# Reading a nanobody interface, one substitution at a time

The target is a thioredoxin domain-containing protein from Cystobacterineae, possibly just one domain of it. The binding site is a mostly helical surface where leucines and alanines lie among charged side chains.

Target sequence: MPLRRDIPLFQLATEDGHERGTRKAWQRREMVVALLHANCEDCQRLHAELEALAPGWHEEEVEAFTVMMPGQPGEPVLPGALKDEQGTVTWKLSECFGRVPGTAVVAVASRFGELYGVVEVHGQPTARVLAEALEWLDLAQRQCGECSAPLWD

Starting nanobody: QVQLQESGGGLVQPGGSLRLSCAASGRPLSDYSVSWFRQAPGKEREFVAVAGRRRRETFYADSVQGRFTVSRDDAKNTVYLQMNSLKPEDTAVYYCAIRVLDGPGLPTAYWGQGTQVTVSS

The two are predicted to dock like this:
Amino acid sequence: MPLRRDIPLFQLATEDGHERGTRKAWQRREMVVALLHANCEDCQRLHAELEALAPGWHEEEVEAFTVMMPGQPGEPVLPGALKDEQGTVTWKLSECFGRVPGTAVVAVASRFGELYGVVEVHGQPTARVLAEALEWLDLAQRQCGECSAPLWD
Amino acid sequence: QVQLQESGGGLVQPGGSLRLSCAASGRPLSDYSVSWFRQAPGKEREFVAVAGRRRRETFYADSVQGRFTVSRDDAKNTVYLQMNSLKPEDTAVYYCAIRVLDGPGLPTAYWGQGTQVTVSS
Repeated sequence: MPLRRDIPLFQLATEDGHERGTRKAWQRREMVVALLHANCEDCQRLHAELEALAPGWHEEEVEAFTVMMPGQPGEPVLPGALKDEQGTVTWKLSECFGRVPGTAVVAVASRFGELYGVVEVHGQPTARVLAEALEWLDLAQRQCGECSAPLWD
Repeated sequence: QVQLQESGGGLVQPGGSLRLSCAASGRPLSDYSVSWFRQAPGKEREFVAVAGRRRRETFYADSVQGRFTVSRDDAKNTVYLQMNSLKPEDTAVYYCAIRVLDGPGLPTAYWGQGTQVTVSS
């Protein structure tokens, strides 16, 4: 079987300038990466659910990132989401996920950045998207995705 | 290598309650998110609820939110679906499912045989 792809590293800021990125989670926490539209009801609902899960996930060695894809001026903001104003992170993540840039997804990666699964946001209920993401997260946390890479301090 | 068995279905009047069970053998359900689905005659199988592994990892389809509750009994290797305020549109065969990944590649979905729920006046 071919090896899983690695997600690209990124560092982005929220609307109020707070920076977050994958480096702080690397080797420490599984990652849930949502690539979402700000002006989309399904994406807004999904983001709200991920924000509600995030504190408990943090305690369970999971880090959630919402990357807000580039939009039009004046569009709403997903509260607490990371802005990708230049679209560079959107493009890199979409390529890694095997999707056309602009496709809204939730992806799950191991703490070593190994991509486990990609769930499309549109075409199914938010609860279904979350259920599938949870299944991938369960699998990522049980598999030894870090066997070939040491911990960094 | 996993078997899932649903039980607890039956005939009930509108407004009534039922509790479905999903019992597993071959793997501990404590390691998995367990999803409930249902299929009415002539319709596609639809998501009902998920019982995640962790606290607060429960989600419900809009049509059942507030009426259905999932729970776990890991000692009995069983997940439950408590169905209250049942409506005729809840009539379906109910299935539980898990996904298992035993190596690189795509996970395998394991389904139970299903249990019939009929809500009629």

Numbering runs sequentially along each chain, without an antibody scheme. All structures and binding changes here are computed predictions, not measurements. Each trial alters the template, meaning the best design so far.

## Trial 1: Arg54Tyr

Would Arg54Tyr make the binder better? In CDR2, Arg54 rests against the target's Glu60 and hydrogen-bonds to its Gln141.

Probably not; predicted binding is far worse. The variant has no reliable docked position. Tyrosine may lack the charge and flexible reach that suit this acidic patch.

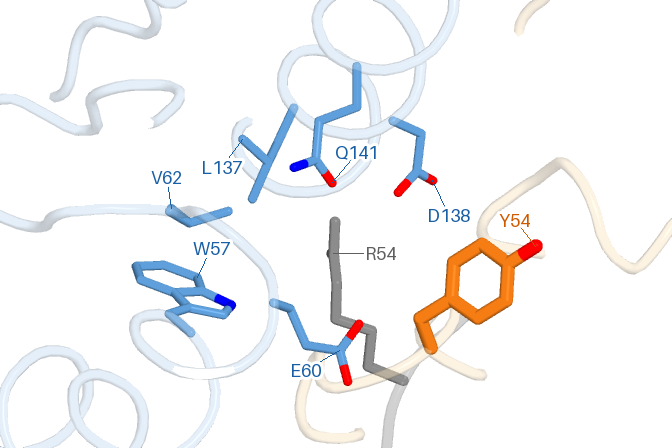
Arg54Tyr laid onto the earlier pose near the target's Glu60, Asp138 and Gln141, with the old side chain gray, the new one orange and target residues blue. Only one of the repeated predictions is pictured each time, with dashes for its possible hydrogen bonds; the description keeps to bonds found in a majority of the models.

## Trial 2: Phe59Leu

True or false: Phe59Leu would favor binding. The CDR2 ring nestles among the target's Glu49, Leu53, Ala127, Leu130 and Leu134.

False; predicted binding falls sharply. No convincing complex forms. Leucine is hydrophobic too, so the patch probably needs the ring's particular size and shape.

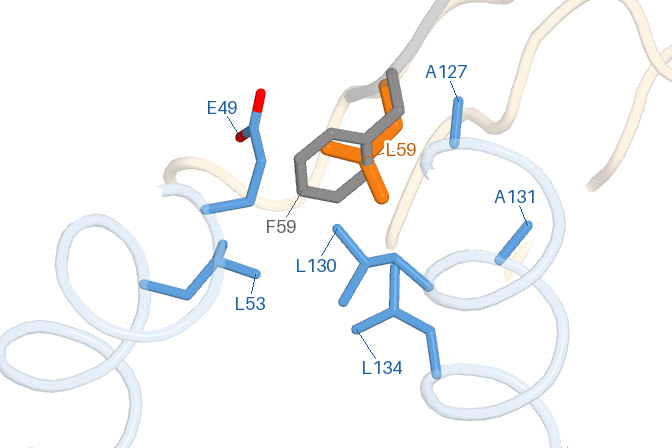
Phe59Leu with the target's Leu53, Leu130 and Leu134.

## Trial 3: Gly52Gln

Does Gly52Gln damage the interface? This CDR2 glycine only grazes the target's Leu134.

Yes, binding likely suffers badly. The binder's placement becomes uncertain, perhaps because there is no room for a side chain, or because the loop needs glycine's flexibility.

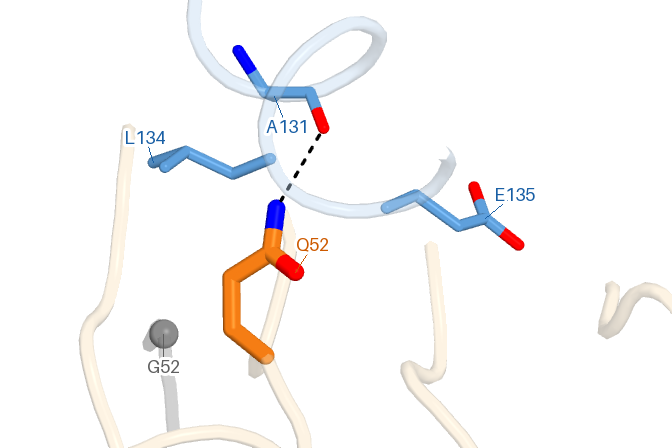
Gly52Gln beside the target's Ala131, Leu134 and Glu135.

## Trial 4: Val50Thr and Gly103Phe

Is binding impaired by Val50Thr with Gly103Phe? Val50 in CDR2 leans on the target's Ala131, while Gly103 in CDR3 brushes its Arg4.

Yes, it is predicted to be severely impaired. The pair leaves no dependable pose. Either a hydroxyl against a nonpolar spot or a bulky ring in the loop could be responsible.

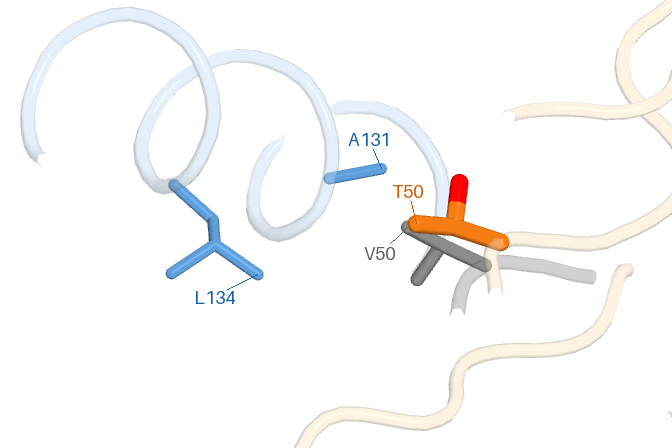
Val50Thr near the target's Ala131 and Leu134.

## Trial 5: Phe59Tyr

Would Phe59Tyr improve the binder? It adds a hydroxyl to the ring that lies against the target's Leu53, Leu130 and Leu134.

Probably not; modelled binding looks far worse. Docking is again unresolved. Being aromatic is evidently not enough, and the snug, largely nonpolar patch may have no place for a hydroxyl.

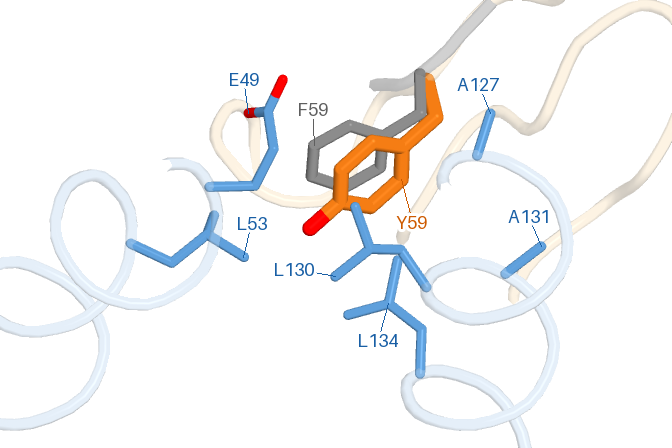
Phe59Tyr laid onto the earlier pose among the target's Glu49, Leu53 and Leu130.

## Trial 6: Phe59Val and Leu101Glu

True or false: Phe59Val with Leu101Glu would favor binding. Phe59 covers the target's leucine patch. Leu101 in CDR3 touches the target's Tyr116 and Leu139, and makes a backbone hydrogen bond with its Gln143.

False; the pair is predicted to strongly disfavor binding. No trustworthy pose emerges. Losing the ring could be enough, given the earlier trials, so the cost of Glu101 is unknown.

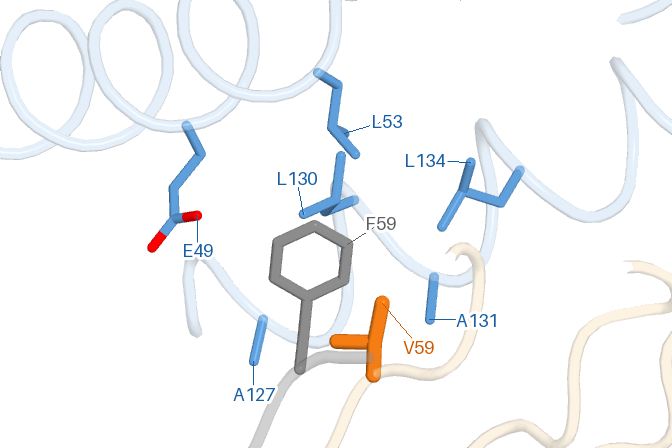
Phe59Val facing the target's Leu53, Leu130 and Leu134.

## Trial 7: Leu106Asp

Does Leu106Asp harm the interface? Leu106 sits in CDR3 and has no lasting contact with the target.

No, it likely benefits binding, and it joins the template. Asp106 also stays clear, but the binder's Leu101 now packs against the target's Gln143. The effect may be indirect, through the shape of the loop.

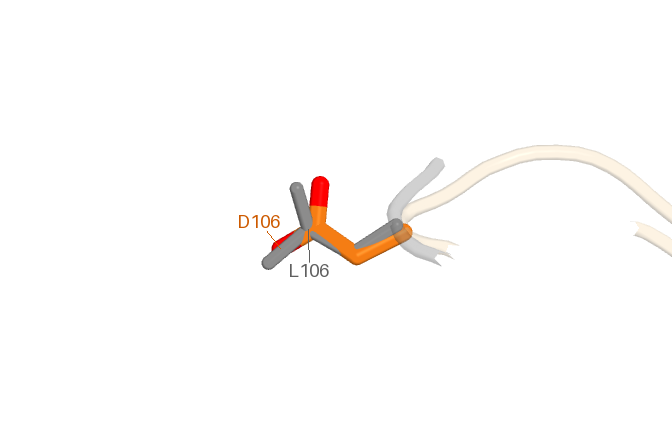
Leu106Asp, with no target residue close enough to draw.

## Trial 8: Ser35Glu

Is binding impaired by Ser35Glu? Ser35 in CDR1 hydrogen-bonds to the target's Glu135.

No, predicted binding is about the same, and the template keeps serine. Glu35 forms a salt bridge with the target's Arg128 but presses against the like-charged Glu135. Elsewhere, the binder's Arg54 loses a salt bridge to the target's Asp138. Gains and losses plausibly cancel.

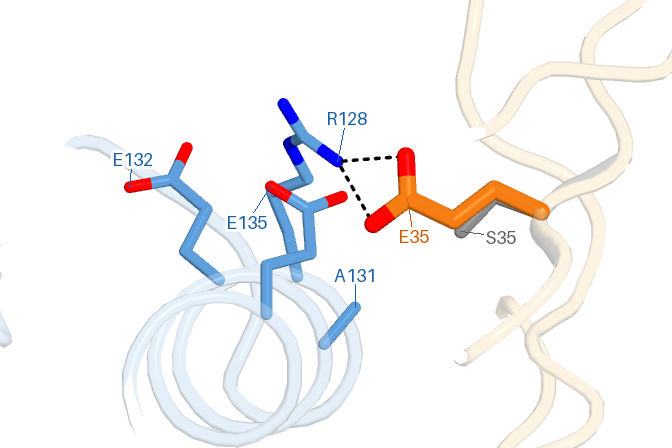
Ser35Glu near the target's Arg128 and Glu135.

## Trial 9: Asp102Glu and Ala109Thr

Would Asp102Glu with Ala109Thr make a better binder? Neither CDR3 residue touches the target consistently.

Probably, yes; predicted binding improves, and both are carried forward. The new side chains make no stable contact either. The binder's Arg99 gains packing against the target's Leu139, while its Arg54 loses the bridge to Asp138. These shifts do not clearly explain the gain, and neither substitution can be credited alone.

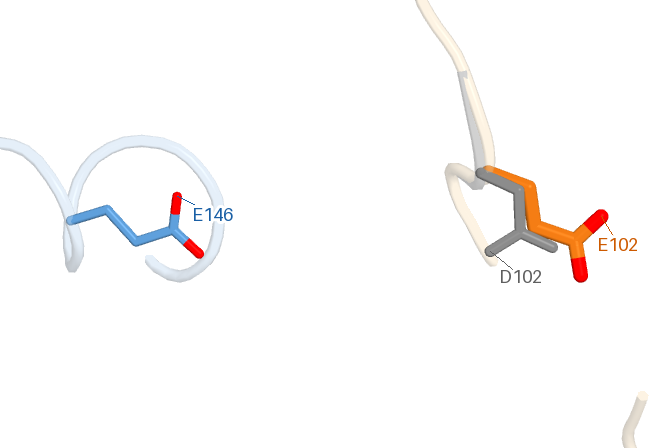
Asp102Glu with the target's Glu146.

## Trial 10: Asp31Asn and Glu57Arg

True or false: Asp31Asn with Glu57Arg would favor binding. Asp31 in CDR1 lies against the target's Arg142. Glu57 in CDR2 hydrogen-bonds to the target's Trp57 and touches its Leu134.

False; computed binding is much worse. The complex cannot be placed with confidence. Arginine cannot accept a hydrogen bond as glutamate does, and asparagine gives up a charge complementary to Arg142, so either might be at fault.

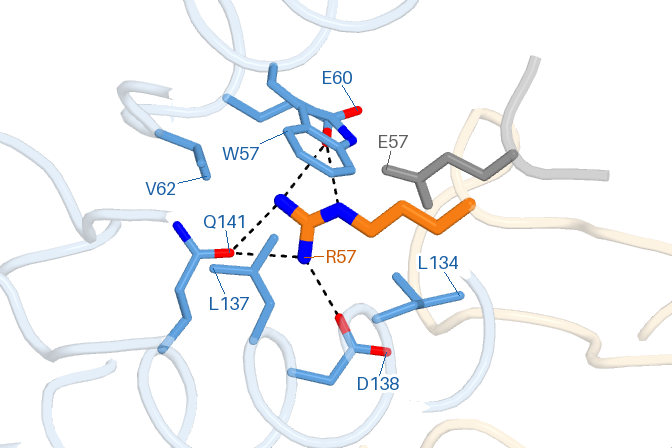
Glu57Arg near the target's Trp57, Leu134 and Asp138.

## Trial 11: Arg56Gly

Does Arg56Gly damage the interface? This CDR2 arginine just skims the target's Ala52 and Leu53.

No, binding likely benefits, and the template takes the glycine. Gly56 hardly meets Leu53, but the binder's Arg54 trades a salt bridge with the target's Glu60 for one with Asp138, and packs against Leu137. A more flexible loop may let it settle there.

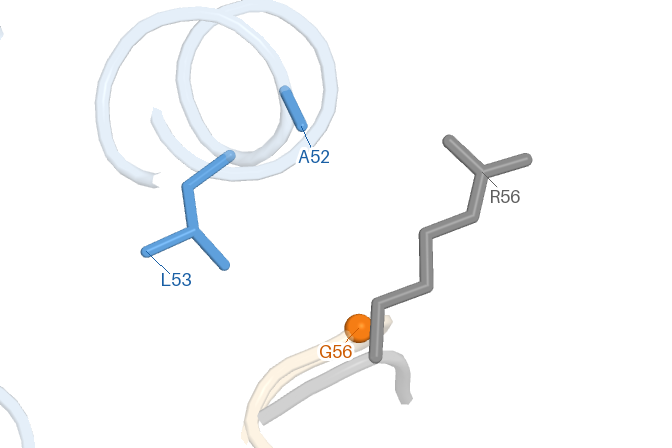
Arg56Gly beside the target's Ala52 and Leu53.

## Trial 12: Val50Phe

Is binding impaired by Val50Phe? The binder's Val50 now contacts both Ala131 and Leu134 of the target.

Yes, it is predicted to weaken. The ring keeps those contacts and reaches Glu135, but the binder loses hydrogen bonds from Ser33's backbone to the target's Asp138 and from Arg53 to its Gln141. The extra bulk probably nudges the partners out of register.

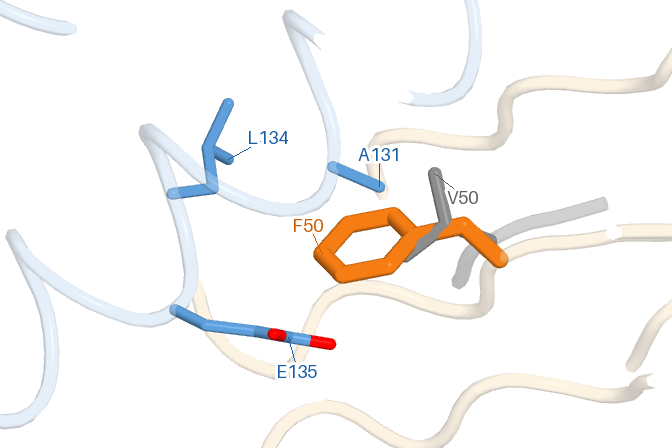
Val50Phe against the target's Ala131, Leu134 and Glu135.

## Trial 13: Arg55Asn and Arg99Tyr

Would Arg55Asn with Arg99Tyr improve the binder? Arg55 in CDR2 forms a salt bridge with the target's Glu59. Arg99 in CDR3 forms one with Glu135 and touches Leu139, though it sits near the target's like-charged Arg128.

Probably not; predicted binding looks far worse. Asn55 only brushes the target's Leu53, while Tyr99 lies against Glu135 and makes a backbone hydrogen bond with Arg142. The lost salt bridges are a likely cause, though their shares cannot be separated.

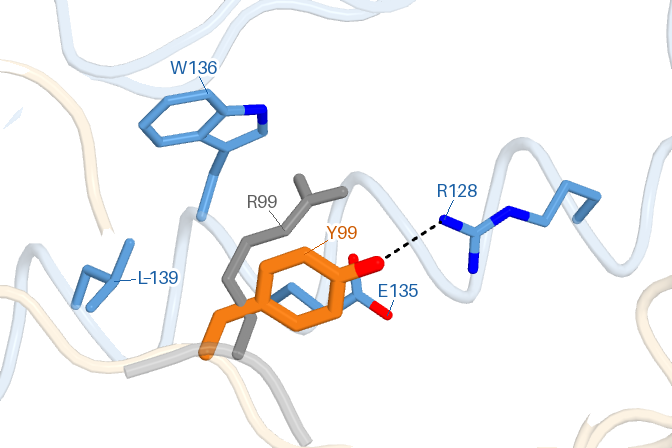
Arg99Tyr near the target's Arg128, Glu135 and Leu139.

## Trial 14: Ser33Leu

True or false: Ser33Leu would favor binding. Ser33 in CDR1 hydrogen-bonds to the target's Asp138 through both side chain and backbone.

False; predicted binding drops steeply. Leucine touches the target's Leu134, Glu135 and Asp138, but those hydrogen bonds vanish, as does the one from the binder's Arg53 to Gln141. Greasy bulk seems a poor trade for a hydroxyl beside a carboxylate.

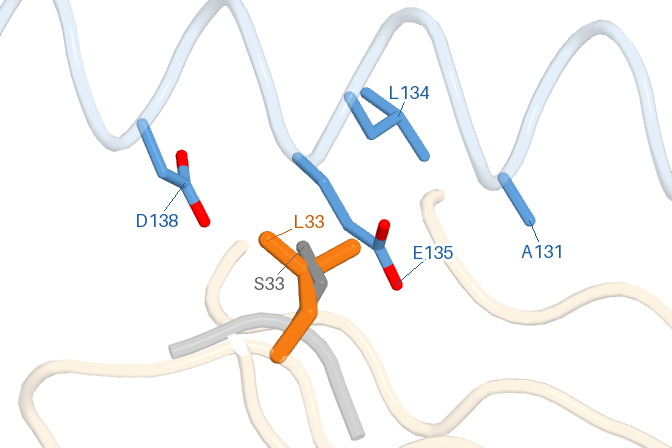
Ser33Leu by the target's Leu134, Glu135 and Asp138.

## Trial 15: Arg27Gly

Does Arg27Gly hurt the interface? Arg27 in CDR1 sits close to another positive charge, the target's Arg142.

No, binding likely holds about level, and the template keeps arginine. Glycine makes no lasting contact, and the binder's Arg53 loses its hydrogen bond to the target's Gln141. Any relief from repulsion may be small or offset.

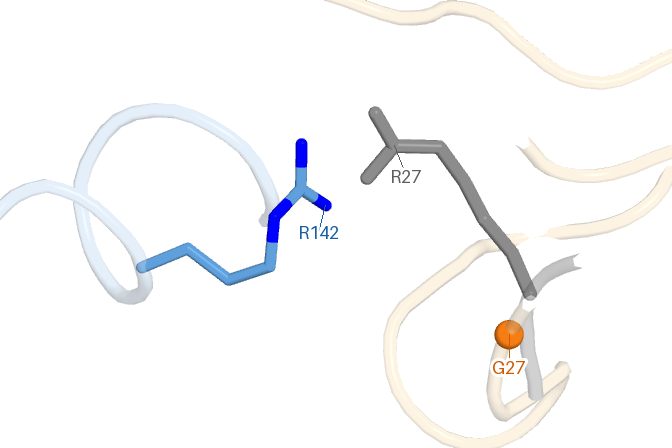
Arg27Gly with the target's Arg142.

## What this target wants

The best design carries Arg56Gly, Asp102Glu, Leu106Asp and Ala109Thr. Its modelled interface is confident, and its predicted binding is far better than at the start.

Final nanobody: QVQLQESGGGLVQPGGSLRLSCAASGRPLSDYSVSWFRQAPGKEREFVAVAGRRRGETFYADSVQGRFTVSRDDAKNTVYLQMNSLKPEDTAVYYCAIRVLEGPGDPTTYWGQGTQVTVSS

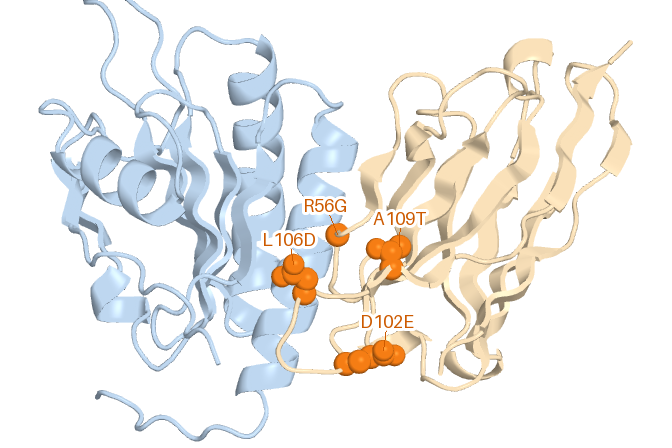
The final complex, with the target pale blue, the binder pale orange and side chains that differ from the start as orange spheres.

The predictions favor a closely fitted nonpolar core. The binder's Phe59 covers the target's Leu53, Leu130 and Leu134, with compact Val50 and Gly52 nearby. Framework Phe37 and Phe47 meet the target around Arg128, and Leu101 and Pro107 meet its Leu139, though none of these is tested alone.

Around that core, they favor polar partners for the target's acids: a small hydroxyl at binder position 33 for Asp138, and arginine at 54 for Asp138 and Gln141. The binder's Arg55, Arg99, Asp31 and Glu57 also look worth keeping, although they are changed only in pairs.

The predictions argue against replacing Phe59, even with close relatives, and against adding bulk at 33, 50 or 52. The modelled gains all come from CDR2 and CDR3 positions that touch the target little or not at all, which suggests preserving the direct contacts and tuning the loops that present them.